Side-chain replacements in a minibinder against a streptococcal VTC domain protein

The target is a VTC domain protein from Streptococcus.

Target sequence: MKPLETSFERIETKYMVSKTDLQDLIEDLKDYLVEDDYPTSTISNIYFDTEDFQLIQDSLQDQHKKEKIRMRTYLAQPNADSPVFLEIKSKDEAGVGHKHRVLSQSDTITQLITKGWGGNLIKDSFLVAEVQKLRQRYSEALKPRIYISYDRFSLKEKKKIQGFPYQKIRVTLDQNLIYRDKQVCLFADKKACLS

Starting binder sequence: SSEDYDYTISITSPALDVLRGARVIRPVLRVEKPDNGDRTYTFSVVYEDPEGEIKELALVVTFIRGERGLSISLRELN

Co-folded model of the target and the binder:
């Protein structure tokens, strides 16, 4: 079976860093890293959860209940017609992370997650089935509950560094974090969000 | 202030595959800047392995003044 957007098995570690330490680190690394092919993006997410945040509470209490369902865009100024990803992240019984995603539209994704409607408009029947299974596990409806956005800059290790073996290191730098749990919408124009 | 901590760095590498199946408890970045101009960045992770044992994995990146030499080591600390 081959989904339209394949799952991505990557182990990453994330660290909070001060502005001063970040500047020093970037200067120190400039000879060892190069920009990735598309190094800059603005990443915006809507995370779906129950009214009482049951998904995130389950995720904090039990590693085998780590499920996240979100829509995500890599556009600086998305609008209602912009393509967005529907993504589910989970861990299996062995604790291995799985990520499945498909490109769709904001209203189609929202209608499927919140109401269970319109799954035939999404070109990944496996992912639609996973959404429906997730909706059935929780007695309360899933709603857009958390907005998170940040600016990402991506770097990768140079291959031919003298005296230094290539270790396939990738580094991303995220800044300008915006978190909201009210007015949870991908779009700056509130009228586009009311549809 | 919260503005001083608005920055996040994420690292991926095959060297982190030991974390597959583990529960990450606490990532810590430690920065050491001694007077001789060296800089050491320690990216460590405290994790619980699948057997329930608490371990620490550290990726230590050291820049040596003058030549900007790079040393990277991966250590499992008990």
């Amino acid at each position: 079976m081959k989904p339209l957007e394949t799952s991505f098995e990557r182990i990453e570690t994330k660290y909070m860093v001060s502005k001063t330490d970040l500047q020093d680190l970037i200067e120190d690394l400039k000879d060892y890293l190069v920009e990735d092919d598309y190094p800059t993006s603005t990443i915006s997410n809507i995370y779906f959860d129950t009214e009482d945040f049951q998904l995130i509470q389950d995720s904090l209490q039990d590693q085998h209940k780590k499920e996240k369902i979100r829509m995500r865009t890599y556009l600086a100024q998305p609008n209602a017609d912009s393509p967005v990803f529907l993504e589910i992240k989970s861990k299996d019984e062995a604790g291995v992370g799985h990520k499945h995603r498909v490109l769709s539209q904001s209203d189609t994704i929202t209608q499927l997650i919140t109401k269970g409607w319109g799954g035939n408009l999404i070109k990944d029947s496996f992912l639609v089935a996973e959404v429906q299974k997730l909706r059935q596990r929780y007695s309360e409806a899933l709603k857009p509950r958390i907005y998170i956005s940040y600016d990402r800059f991506s770097l990768k290790e140079k291959k031919k560094i003298q005296g230094f073996p290539y270790q396939k290191i990738r580094v991303t730098l995220d800044q300008n974090l915006i978190y909201r749990d009210k007015q949870v919408c991908l779009f700056a124009d509130k009228k586009a969000c009311l549809s | 202030s919260s503005e001083d901590y608005d920055y996040t760095i994420s690292i991926t590498s095959p060297a982190l595959d030991v974390l597959r199946g583990a529960r990450v408890i606490r990532p810590v970045l430690r920065v050491e800047k001694p007077d001789n101009g060296d800089r050491t960045y320690t990216f460590s992770v405290v994790y619980e392995d699948p057997e329930g044992e608490i371990k620490e994995l550290a990726l230590v990146v050291t820049f040596i003044r003058g030549e900007r030499g790079l040393s990277i080591s991966l250590r499992e600390l008990n």

All structures and outcomes here are computed predictions rather than measurements, and real binding may differ.

What happens when the starting binder receives D6L and Y41W? It is predicted to bind more tightly, and the variant becomes the reference, the best design so far and the base for further replacements. Binder Trp41 gives up the tyrosine's hydrogen bond to the backbone of target Leu25 but keeps one to Asp28, and its ring lies against target Asp21, Asp24 and Leu25. Binder position 6 only grazes the target either way. Wider coverage of the target helix may explain the gain, though neither replacement is tested alone.

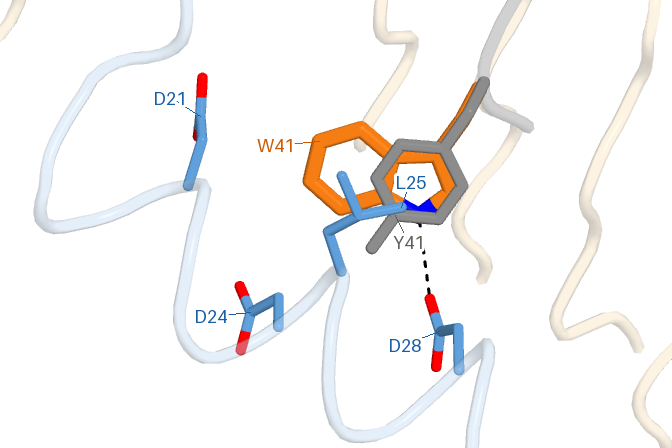
Y41W, with the old side chain in gray, the new one in orange, and target Asp21, Asp24, Leu25 and Asp28 in blue. These views use one predicted model apiece and draw its polar contacts as dashes; some don't hold up in repeat predictions, and the text doesn't count them.

How do Y7W and R20A affect this reference? The variant is expected to be a weaker binder and is set aside. Binder Trp7 keeps the backbone hydrogen bond to target Val17 but loses the tyrosine's packing against it. Binder Ala20 scarcely reaches target Ile11, where the long arginine rested. Both sites seem to give up nonpolar contact.

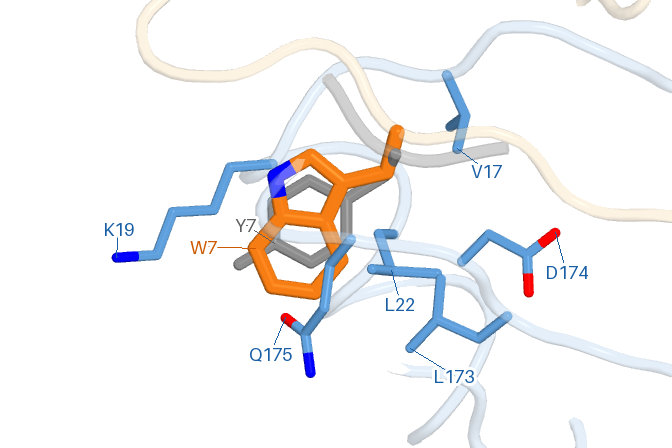
Y7W beside target Val17, Lys19, Leu22 and Gln175.

What comes of pairing S10G with F63K? The pair is predicted to be beneficial, and both enter the reference. Binder Gly10 loses the serine's contacts with target Glu12, keeps its backbone pairing with target Thr172 and adds another hydrogen bond to that residue. Binder Lys63 lies against target Asp28 as the phenylalanine did, and a positive side chain plausibly suits this acidic neighbor better. Either replacement could be responsible.

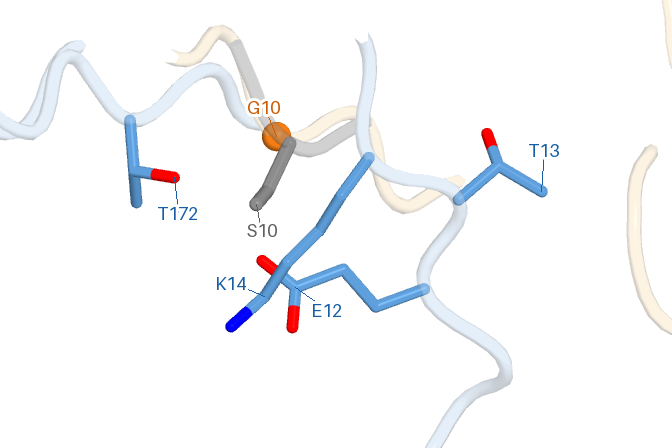
S10G beside target Glu12, Thr13, Lys14 and Thr172.

How does a round of Y7F, P14W, A22G and V31K fare? This design is predicted to bind more weakly, so the reference stands. Binder Lys31 gains salt bridges to target Asp21 and Asp24, but the whole binder shifts. Its Phe7 pairs with the backbone of target Tyr15 instead of Val17, and its Thr8 and Ile9 lose their former backbone partners. The slipped strand probably costs more than the new charge pairs return.

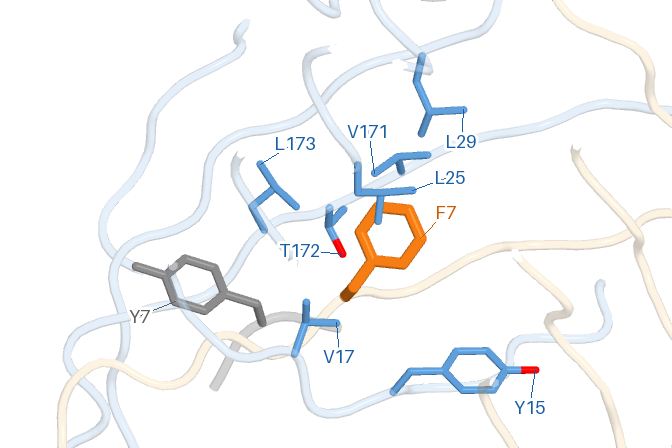
Y7F near target Tyr15, Val17, Leu25 and Leu173, with the old binder laid onto the new pose.

What about R23Y together with F43Y? The result is expected to be a much weaker binder and is dropped. In the reference, binder Arg23 touches target Gln63, and binder Phe43 sits against target Tyr15 and Leu25. The variant cannot be placed reliably on the target, so its contacts are unknown. An added hydroxyl may be unwelcome in the largely nonpolar surroundings of binder position 43.

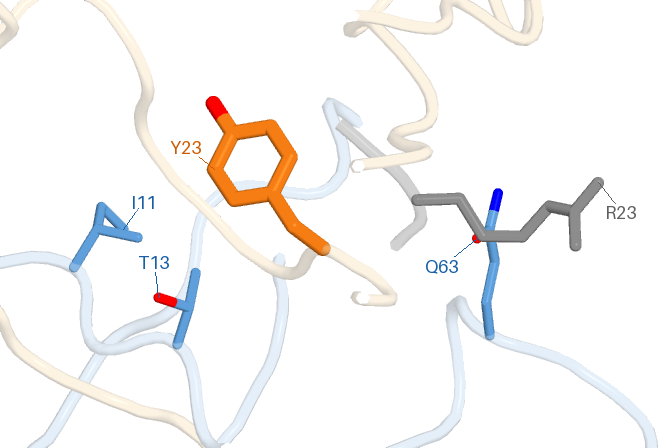
R23Y near target Ile11, Thr13 and Gln63, with the variant laid onto the earlier design's pose.

Where do L6Y, I11A, L16W and L29P lead? They are predicted to be strongly deleterious and are discarded. No dependable binding arrangement emerges. All the original side chains touch the target, with binder Ile11 and Leu29 both meeting target Tyr15. Alanine removes bulk there and proline can disrupt a strand, but the damage cannot be assigned to one replacement.

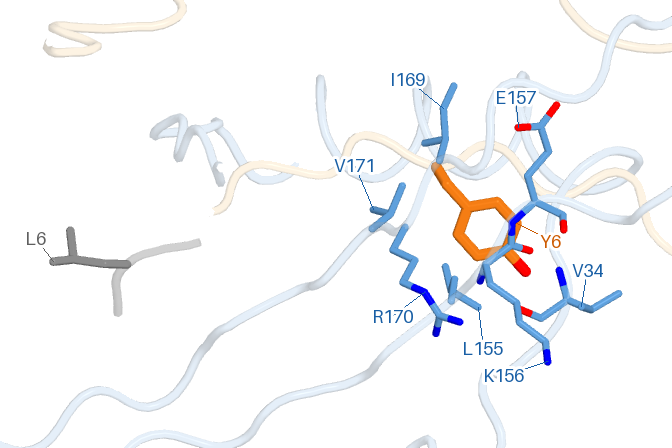
L6Y with target Val34, Leu155, Ile169 and Val171, the variant being laid onto the earlier design's pose.

What do P14G and F43M do? Weaker binding is predicted, and neither is kept. Binder Gly14 loses the proline's contacts with target Arg10 and Lys168, while binder Met43 reaches target Tyr15 but no longer Leu25. Both new residues are more flexible than the old ones and may fit the surface less snugly.

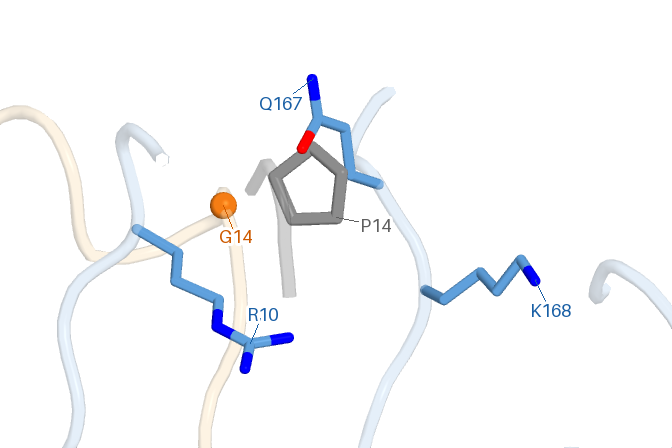
P14G beside target Arg10, Gln167 and Lys168.

How does the binder respond to Y5L and L16G? It is expected to be a weaker binder, leaving the reference unchanged. Binder Leu5 lacks the tyrosine's contact with target Asn176. Binder Gly16 makes a backbone hydrogen bond to target Glu9, but has no side chain to cover target Ile11 and Thr13. New contacts elsewhere apparently do not make up the loss.

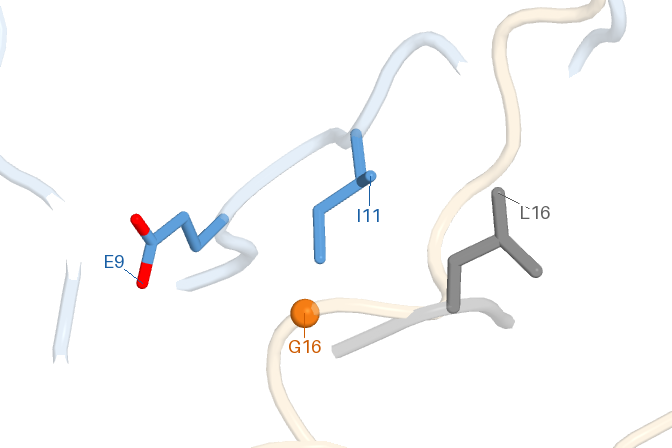
L16G near target Glu9 and Ile11, with the old binder laid onto the new pose.

What if Y7W is combined with F43N? This variant is predicted to bind far more weakly and is rejected. Its placement on the target is too uncertain to read contacts from. A small, polar asparagine seems a poor substitute for the phenylalanine ring against target Tyr15 and Leu25, although binder Trp7 may also contribute.

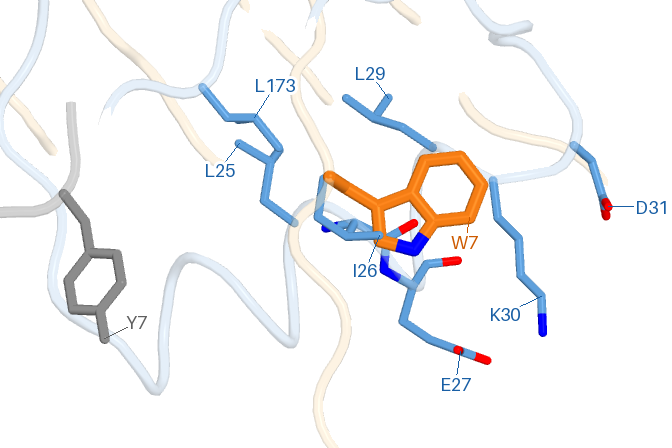
Y7W with target Leu25, Ile26, Leu29 and Leu173, the variant being laid onto the earlier design's pose.

What follows from I9Y, G10S, I11S and R20D? The set is predicted to be deleterious and is not carried forward. The binder shifts, and its positions 9, 10 and 11 lose their backbone pairing with target Tyr15, Thr172 and Thr13. The nonpolar contacts of both isoleucines vanish too, suggesting that they help seat the strand. Binder Asp20 finds a salt bridge to target Lys2, seemingly too little to compensate.

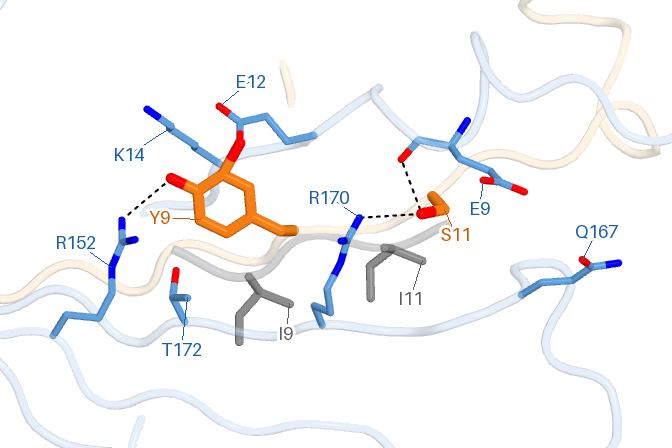
I9Y and I11S near target Glu9, Glu12, Gln167 and Arg170, with the old binder laid onto the new pose.

How do the neighboring replacements S44P and V45T turn out? Much weaker binding is predicted, and the reference stays. Binder Pro44 gains contact with target Tyr15, while binder Thr45 loses the valine's contact with target Thr13, as does binder Leu16. These modest changes do not explain so large a drop. Proline may strain the binder strand that carries it.

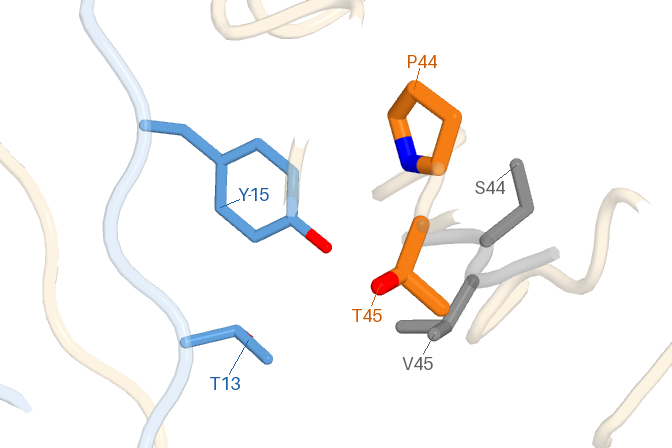
V45T and S44P beside target Thr13 and Tyr15.

What is the effect of T8I, T12Q, P27T and G69S? The design is expected to be a stronger binder and becomes the reference. Binder Gln12 keeps its backbone bond to target Arg170, and its longer side chain reaches target Arg10 and Glu12. Binder Thr27 stays against target Tyr15 and adds a hydrogen bond to the backbone of target Lys14. Binder Ile8 and Ser69 repeat their predecessors' contacts. The additions may account for the gain, but no replacement is isolated.

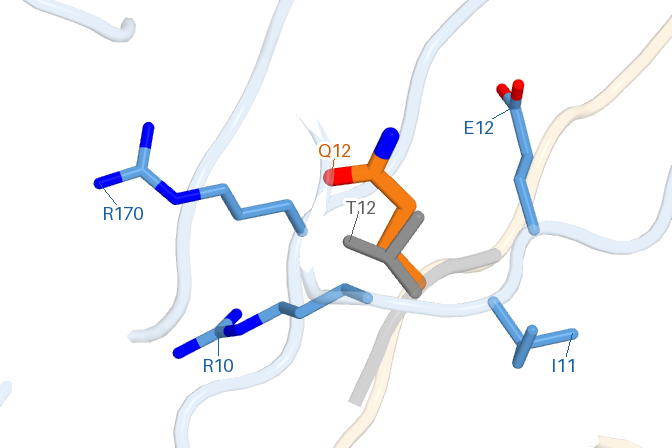
T12Q beside target Arg10, Ile11, Glu12 and Arg170.

How does a variant with G10R and S71W compare? It is predicted to bind more weakly and is set aside. Binder Arg10 forms salt bridges with target Glu12 and Asp174, but also comes close to the positive target residues Lys14 and Arg152, and binder Ile8 loses its contact with that lysine. Repulsion and crowding may outweigh the bridges. Binder position 71 has no lasting target contact before or after.

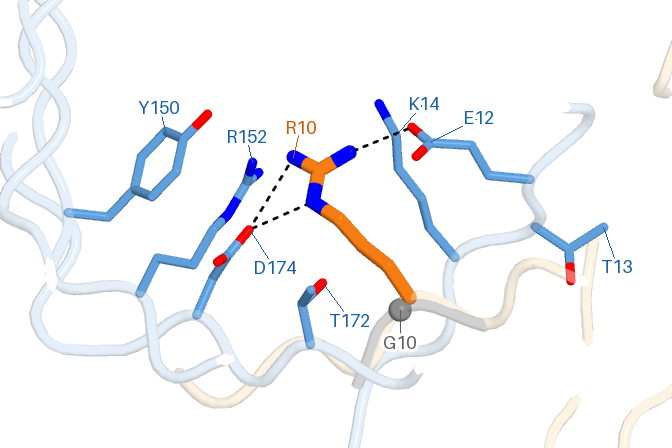
G10R among target Glu12, Lys14, Arg152, Thr172 and Asp174.

What do L6N and Y7R bring? The pair is predicted to be roughly neutral, so the reference is retained. Binder Asn6 trades the leucine's packing against target Met16 and Leu177 for contact with target Asn176 and a hydrogen bond to the Leu177 backbone. Binder Arg7 preserves the backbone bond to target Val17 and most of the tyrosine's contacts, perhaps because its long stem can stand in for the ring.

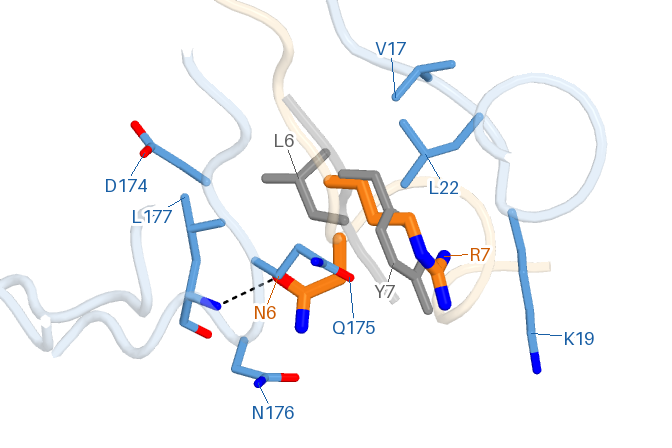
Y7R and L6N beside target Val17, Lys19, Leu22, Asn176 and Leu177.

What happens with I9A, L16Q, R39F and F43E? A far weaker binder is expected, and the set is discarded. No trustworthy complex is predicted. The replacements shrink or make polar the binder's nonpolar Ile9, Leu16 and Phe43, and remove the charge that pairs binder Arg39 with target Asp28. Any of these losses could matter.

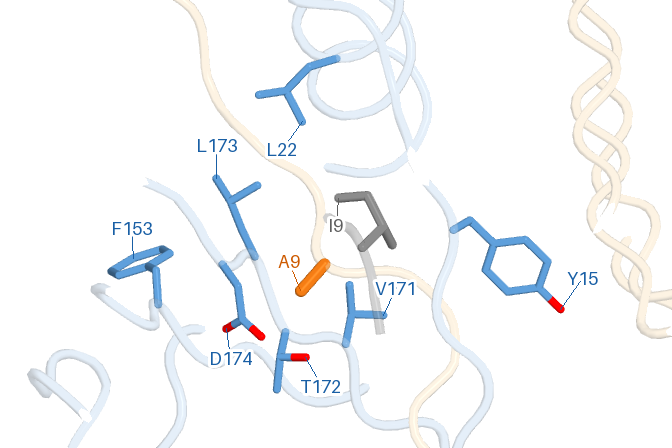
I9A near target Tyr15, Leu22, Val171 and Leu173, with the variant laid onto the earlier design's pose.

Which design is best overall? It is the one carrying D6L, T8I, S10G, T12Q, P27T, Y41W, F63K and G69S. It is predicted to bind far more tightly than the starting binder, with a confidently modelled interface.

Final binder sequence: SSEDYLYIIGIQSPALDVLRGARVIRTVLRVEKPDNGDRTWTFSVVYEDPEGEIKELALVVTKIRGERSLSISLRELN

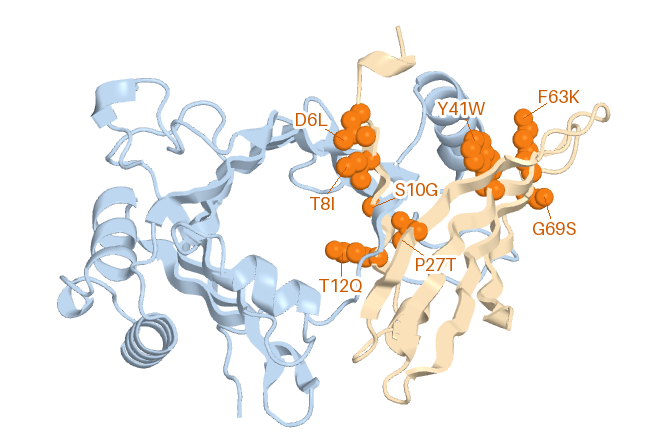
The final complex, with the target in pale blue, the binder in pale orange and side chains that differ from the start as orange spheres.

What does this target want from a binder? The predictions favor a strand at binder positions 7 to 12 whose backbone pairs with target Thr13, Tyr15 and Val17 on one side and Arg170, Thr172 and Asp174 on the other. Along that strand they favor isoleucine at 9 and 11, glycine at 10, glutamine at 12 and tyrosine at 7, where arginine also appears tolerated. Nearby, they favor binder Phe43 and Leu29 against target Tyr15, binder Leu16 over target Ile11 and Thr13, and a hydrogen-bonding threonine at binder position 27. Facing target Asp21, Asp24 and Asp28, the favored design offers the broad ring of Trp41 and the positive charges of Lys33, Arg39 and Lys63.

What do the predictions disfavor? Designs fare worse when they replace binder Phe43, Ile9, Ile11, Leu16 or Pro14, put proline at strand positions 29 or 44, or place a bulky positive residue at position 10. Since every round combines replacements, these preferences are inferences from groups of changes. Together they favor keeping the paired strand and its nonpolar contacts intact over adding salt bridges at their expense.